# Nanobody variants against Sm D2

The target was the eukaryotic small nuclear ribonucleoprotein Sm D2.

Target sequence: MNRGEEDKDGERTEEEEFSTGPLSVLTMSVRNNTQVLINCRNNRKLLGRVKAFDRHCNMVLENVKEMWTEVPKTGRGKKRAKPVNKDRFISKMFLRGDSVIIVLRNPK

Starting nanobody, numbered sequentially along the chain: QLQLVESGGGLVQAGGSMRLSCAASGTISDYAMGWHRQAPGKQRELVARIIGDWITYDDSVKGRFTISRDNTKNTVYLQMNSLKVEDTAVYYCAAEKTGDDDKYYWGQGTQVTVSS

Folding the sequences together gives this model.
Amino acid sequence: MNRGEEDKDGERTEEEEFSTGPLSVLTMSVRNNTQVLINCRNNRKLLGRVKAFDRHCNMVLENVKEMWTEVPKTGRGKKRAKPVNKDRFISKMFLRGDSVIIVLRNPK
Amino acid sequence: QLQLVESGGGLVQAGGSMRLSCAASGTISDYAMGWHRQAPGKQRELVARIIGDWITYDDSVKGRFTISRDNTKNTVYLQMNSLKVEDTAVYYCAAEKTGDDDKYYWGQGTQVTVSS
């Protein structure tokens, strides 16, 4: 019976790595249903909860606020060229791990 | 359920200033908080939203209005400067939980009237 549980030993080994290794930041979001703030390569910030992830940081995120800055086209003149903040709600999304720059736990 | 109560509305002359307050019955730190307004005969529209420290304004009020929050007092503010007659509306405080339900909580609204 213990021999037929090599998958359990592998699961415990991977589970231990996810609990103590660098991916523990994501594990905590899944386990505690807490938000993380993710800075992505395209200057988008994602505030949301990690539903699932893998070892490559591919993620399923839920109830995401996507936040970014745009420079207004009409503001290019003499009036103002200041960036403006935008946001939108995304109920569920898949995020490729190679788009992830920084994950912040317990965002302000 | 989270309850929201707006205050601070009233009559003001164009060019004037007014500060709205929204008191919440519970903790607001995990909510996206916002102000919306509804002018007579128009649909309710977003004025400003604050998500943590990320702030978004409608183009029509940018530079004139400032949203802020005090999480220790469970209160959200809207400072309105350089008011125009077009700003006349009922202003509603809104709280949006970023959880699975996508629920909005609304206050009863406070009237802001800008006279020329």

Every structure and effect described here came from computational prediction, and none was measured.

## The CDR2 tryptophan

The first variant carried W54F, which rendered the binder far less potent in its predicted binding. In CDR2, W54 had rested against target K45, M67, W68 and N85 and formed a hydrogen bond to the backbone of target K86. With phenylalanine, the complex could not be modelled reliably. Phenylalanine is aromatic but smaller than tryptophan and has no ring NH, so both packing and hydrogen bonding may have suffered.

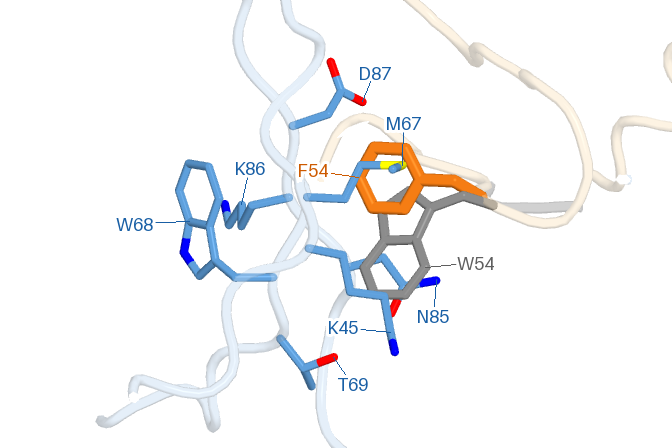
W54F laid onto the earlier pose, with the old side chain in gray, the new one in orange and target residues including K45, M67, W68 and K86 in blue. Here and below, any dashes link polar atoms that lie close in one sampled model; the discussion ignores those that don't recur across predictions.

After W54Y, the predicted affinity for the target was far lower, and no dependable binding arrangement emerged. Tyrosine can donate a hydrogen bond, but its hydroxyl sits at the tip of a single ring. It probably could not reach the target K86 backbone while covering the surface that tryptophan had covered.

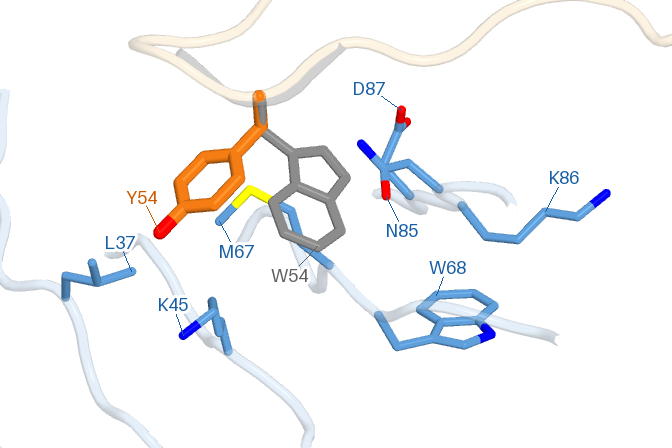
W54Y on the earlier pose, near target L37, K45, M67, W68 and K86.

When W54Q was introduced, the computed verdict for binding was severe impairment. The binder's placement again became uncertain. Glutamine offers an NH donor without an aromatic face, which suggested that a donor alone could not replace the broad contact with target K45, M67 and W68.

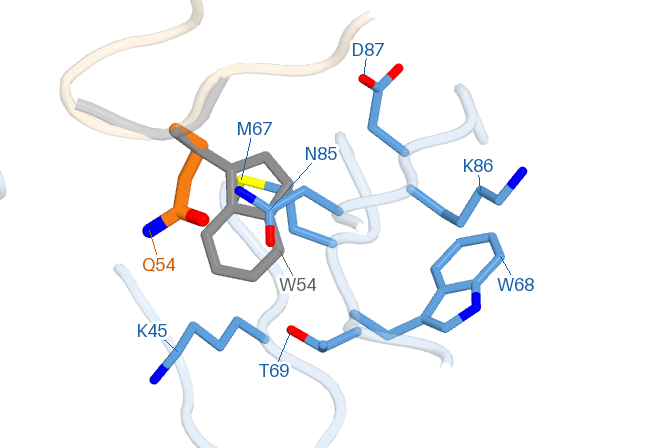
W54Q on the earlier pose, among target K45, M67, W68, N85 and K86.

## CDR3 beside target N63

The edit G99T left the binder far less potent in the prediction. G99 had hydrogen bonded through its backbone to target N63, whereas the variant had no trustworthy pose. Glycine fits tight spaces and adopts backbone angles that are difficult for a β-branched residue such as threonine, and either property could have mattered here.

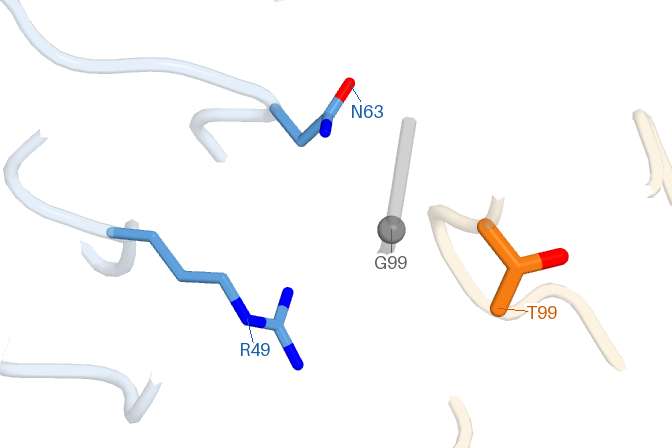
G99T on the earlier pose, beside target R49 and N63.

## Side chains across CDR2 and CDR3

After G52V in CDR2, the modelled affinity was higher. Glycine had only grazed target K108, while valine packed against it. Lysine has a long hydrocarbon stretch beneath its charged tip, so a small nonpolar side chain can make useful contact with it, a plausible source of the gain. This variant replaced the starting sequence as the working design.

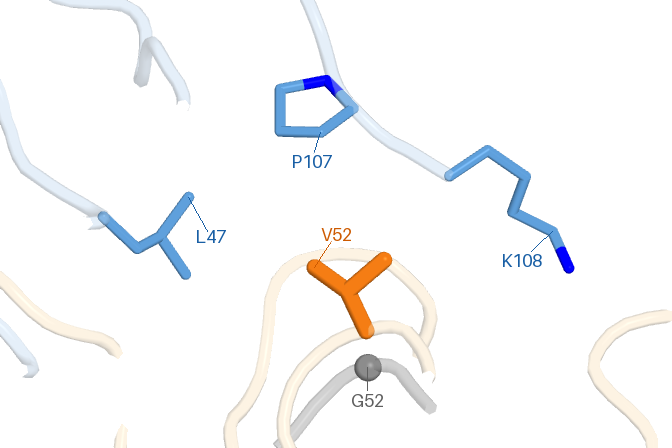
G52V with target L47, P107 and K108.

With T98L introduced in CDR3, the predicted verdict was improvement. T98 had hydrogen bonded to target Q35, made a backbone hydrogen bond to target R49 and leaned on target K65. Leucine instead lay against target L47. Covering that hydrophobic strand residue apparently outweighed both the lost polar contacts and a close approach of binder R49 to the similarly charged target K65. T98L joined G52V in the working design.

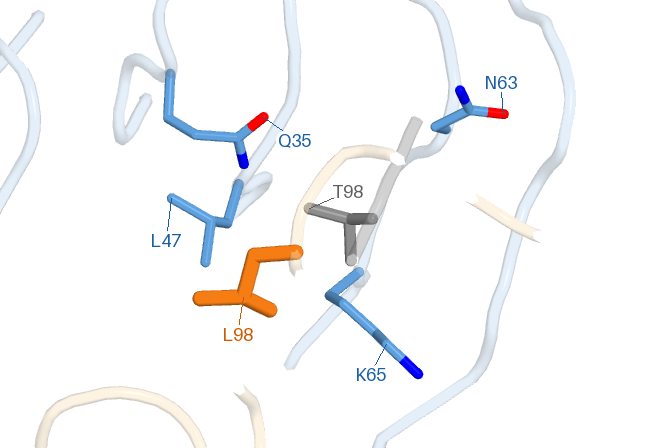
T98L with target Q35, L47, N63 and K65.

Back in CDR2, W54L rendered the binder far less potent, as computed. No reliable pose replaced the one in which tryptophan had spanned target K45, M67, W68 and N85. Leucine is hydrophobic but has neither a flat ring nor a donor for the target K86 backbone, so hydrophobicity alone seemed insufficient.

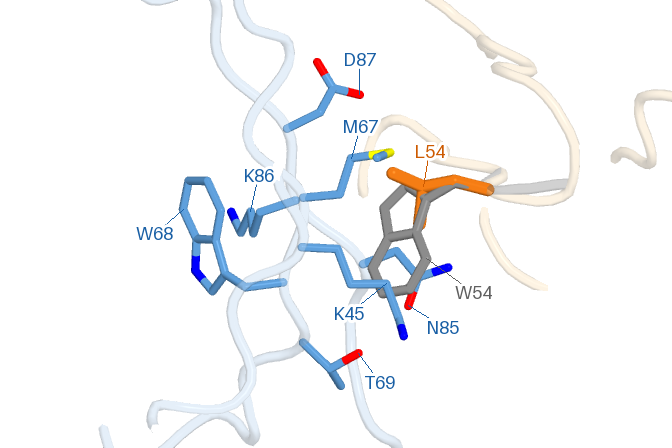
W54L on the earlier pose, facing target K45, M67, W68, N85 and K86.

## CDR3 along target K65, L47 and N63

After E96D, the expected affinity was higher. Both acids formed a salt bridge with target K65, so that contact alone did not explain the difference. Elsewhere, binder D102 took over from D101 in packing against target F89, and binder R49 no longer sat close to target K65. The shorter side chain may have let the loop settle differently and eased that repulsion. E96D was carried forward with G52V and T98L.

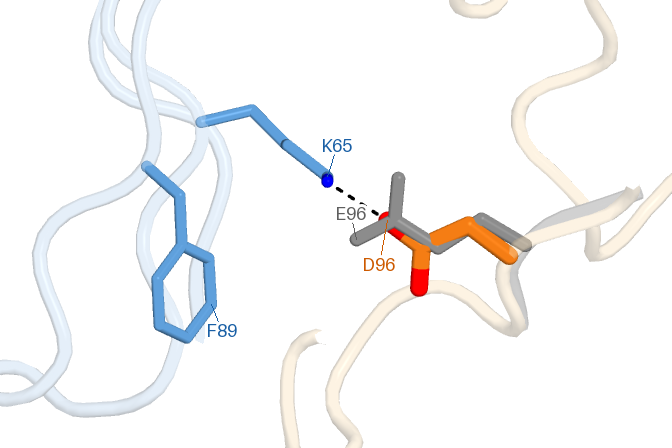
E96D with target K65 and F89.

When L98G was introduced, the verdict for predicted binding was impairment. In the working design, L98 now touched both target L47 and K65, whereas glycine merely brushed target N63. The backbone hydrogen bond from binder G99 to target R49 also disappeared, as did the packing of binder D102 against target F89. Leucine thus appeared both to supply a hydrophobic contact and to help position the surrounding loop.

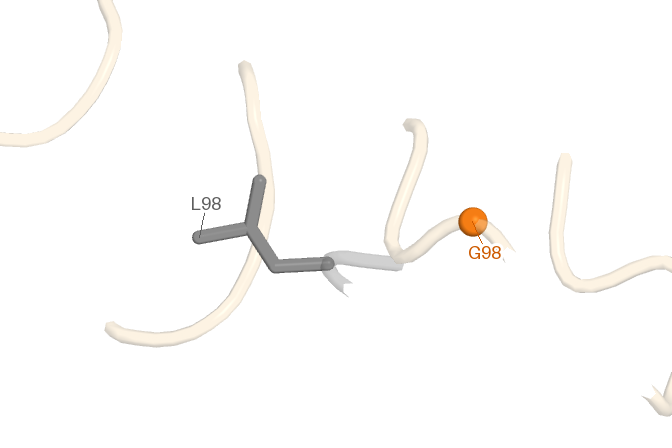
L98G with the old binder laid onto the new pose and no target residue near enough to be drawn.

G99D made the binder less potent in the prediction. The G99 backbone of the working design hydrogen bonded to target Q35, R49 and N63, and aspartate kept only the bond to N63. Binder L98 picked up a backbone bond to target Q35, and binder D101 replaced D102 against target F89, but these adjustments evidently fell short of compensating.

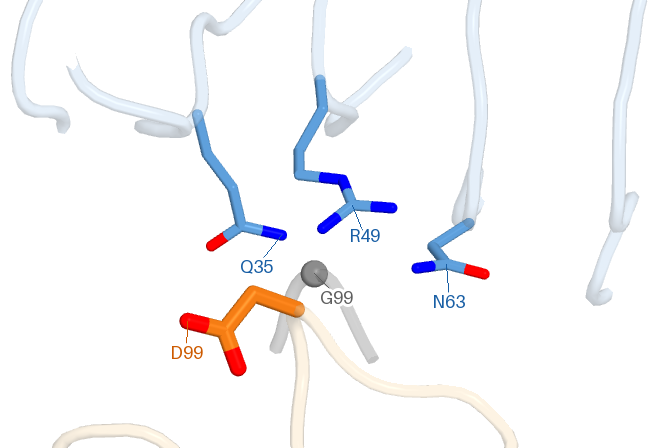
G99D with target Q35, R49 and N63.

After G99E, the computed affinity was far lower. Glutamate likewise retained only the backbone bond to target N63. Binder L98 gained a backbone bond to target R49 but came away from target L47, which may explain why this edit cost more than G99D. Neither acid formed a salt bridge with target R49, a reminder that a nearby opposite charge does not guarantee pairing.

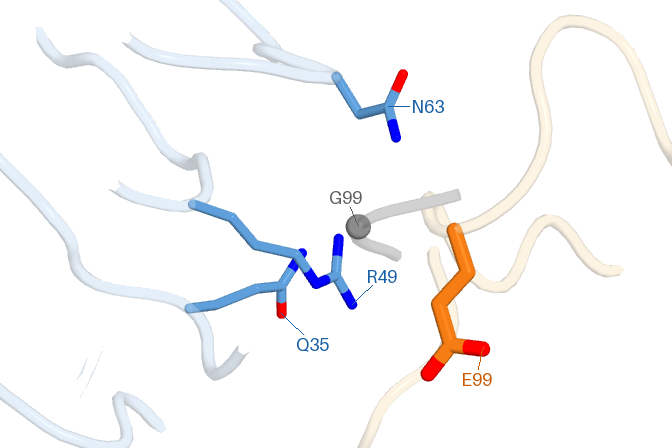
G99E beside target Q35, R49 and N63.

## The charge pairs at target D87 and K65

With R49N introduced in the binder's CDR2, the modelled verdict was severe impairment. The arginine had lain against target D87 and formed a salt bridge with it, and the variant could not be placed with confidence. Asparagine is polar but neutral and much shorter, so it probably lacked both the charge and the reach for this contact.

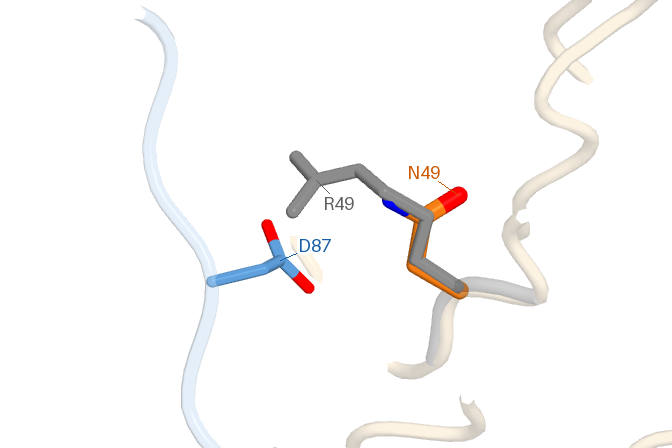
Binder R49N on the earlier pose, opposite target D87.

In CDR3, D96Q rendered the binder neither appreciably more nor less potent in the prediction. The salt bridge to target K65 became a hydrogen bond, and binder R49 again lay close to that lysine. A neutral polar partner therefore seemed adequate. Because glutamine is about as long as glutamate, the result also cautioned against crediting the E96D gain simply to length or to reduced repulsion. The working design kept D96.

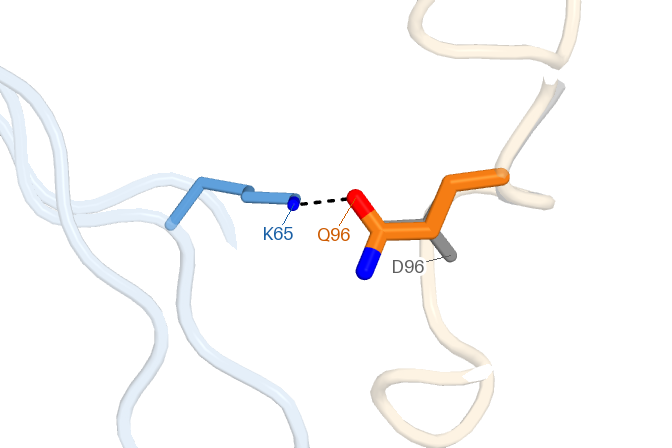
D96Q with target K65.

## The strand surface around target L47 and M67

After I51L in CDR2, the predicted affinity was far lower. I51 had nestled against target K65, M67 and D87, but the leucine variant yielded no convincing complex. The two side chains have the same atoms and differ in where they branch, so the position appeared to depend on shape, whether for fitting the target or for supporting CDR2.

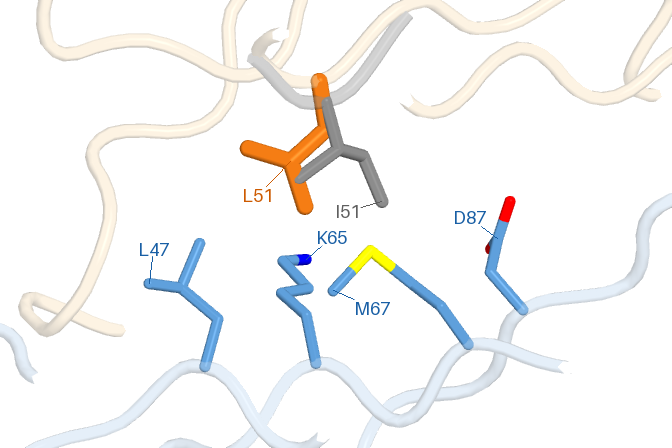
I51L on the earlier pose, with target L47, K65, M67 and D87.

When the reverse exchange, L98I, was introduced in CDR3, the computed verdict was impairment. Isoleucine still met target L47 but touched target Q35 in place of K65. Binder G99 gained a backbone-to-backbone hydrogen bond with target N63 and lost its bond to target R49. Branching nearer the main chain may have nudged this stretch of the loop into a poorer fit.

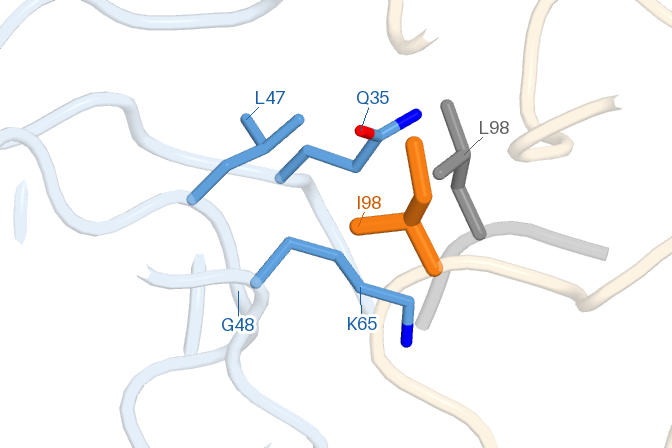
L98I with target Q35, L47, G48 and K65.

I51Y was predicted to render the binder far less potent. Where isoleucine had fitted against target K65, M67 and D87, tyrosine left the binding mode unresolved. Its long ring may have been too bulky, and together with I51L this pointed to a site with little tolerance for a different shape.

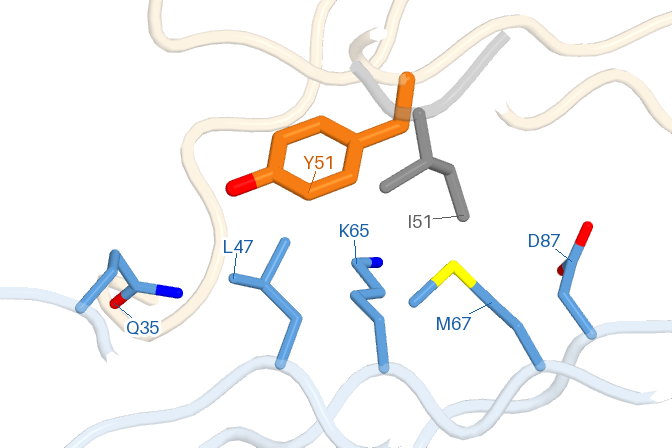
I51Y on the earlier pose, among target Q35, L47, K65, M67 and D87.

## Contacts with target D87, Q35 and W68

After R49F in the binder, the expected affinity was far lower, and no credible pose remained. Phenylalanine offers a sizeable packing surface but cannot reproduce arginine's salt bridge to target D87. Since a small polar residue and a large nonpolar one had both fared badly, a positive charge on a long side chain was the likely requirement.

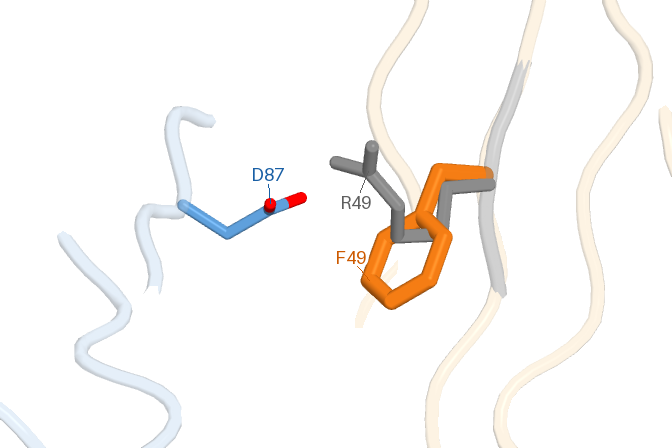
Binder R49F on the earlier pose, beside target D87.

With G99Q introduced in CDR3, the predicted verdict was severe impairment. Glutamine rested against target Q35 but gave up the backbone hydrogen bonds to target Q35, R49 and N63, and binder D102 stopped packing against target F89. Neutral and acidic replacements had now both done poorly, suggesting that the difficulty lay in accommodating a side chain here.

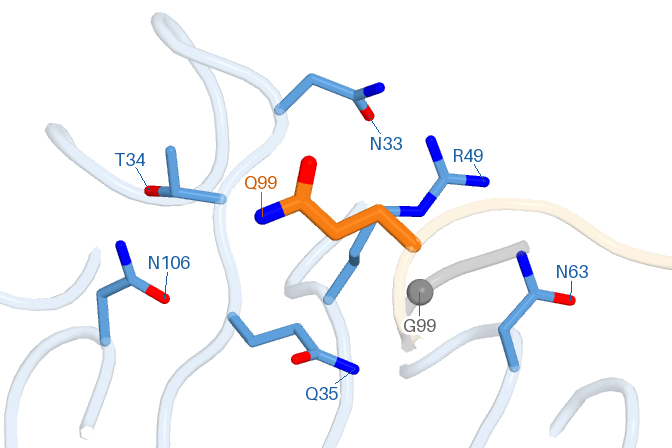
G99Q with target residues including Q35, R49 and N63.

W54S in CDR2 rendered the binder far less potent in its modelled binding. In the working design, W54 covered target K45, M67, W68, T69 and N85 and bonded to the target K86 backbone. With serine, the binder's position was uncertain. So small a side chain presumably left most of that surface bare.

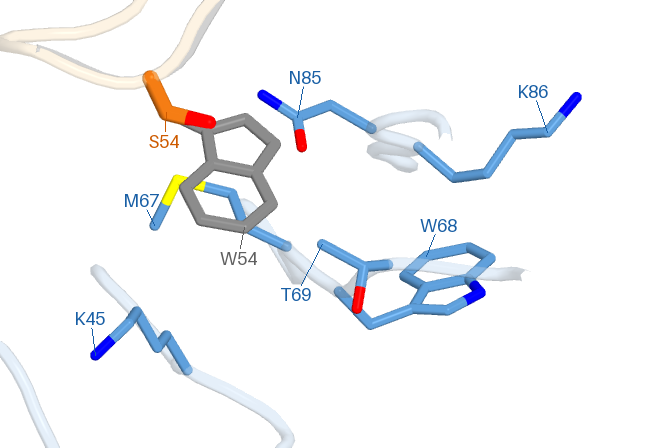
W54S on the earlier pose, with target K45, M67, W68, T69, N85 and K86.

## The whole interface

The best design overall carried G52V, E96D and T98L. Its predicted binding was far better than that of the starting nanobody, although confidence in the modelled interface was only moderate.

Final sequence: QLQLVESGGGLVQAGGSMRLSCAASGTISDYAMGWHRQAPGKQRELVARIIVDWITYDDSVKGRFTISRDNTKNTVYLQMNSLKVEDTAVYYCAADKLGDDDKYYWGQGTQVTVSS

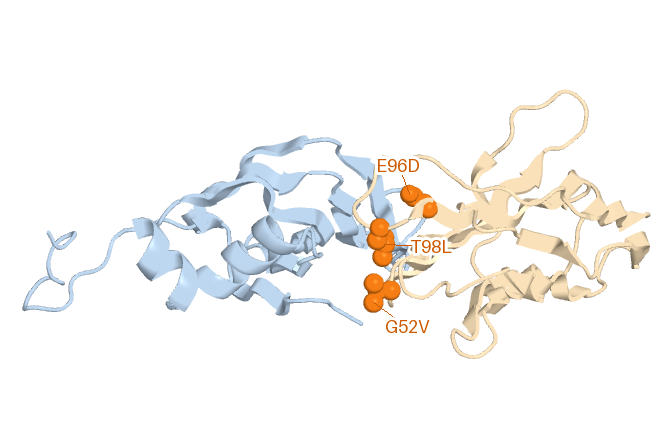
The final complex, with the target in pale blue, the binder in pale orange and the side chains changed by G52V, E96D and T98L as orange spheres.

The predictions favored a CDR2 closely matched to the target's strands. At binder position 54 this meant tryptophan, with its broad ring and its hydrogen bond to the target K86 backbone. Position 51 called for isoleucine against target K65, M67 and D87, and position 49 for arginine paired with target D87. Every replacement tried at these positions was heavily penalized. At position 52, valine against target K108 was preferred to glycine. Binder I55, T56 and framework K62 also contacted target N85, D87 and V84, respectively, but their importance was not tested.

In CDR3, the predictions favored leucine at position 98, against target L47 and K65, followed by glycine at 99, whose backbone bonded to target Q35, R49 and N63. Position 96 suited a polar partner for target K65, with aspartate better than glutamate and glutamine about equal to aspartate. Binder D102, which was never edited, added a salt bridge to target K65 and packing against target F89.

The changes to avoid, on these predictions, were shrinking the binder's W54, removing the charge of its R49, adding a side chain at G99, and treating leucine and isoleucine as interchangeable at positions 51 and 98.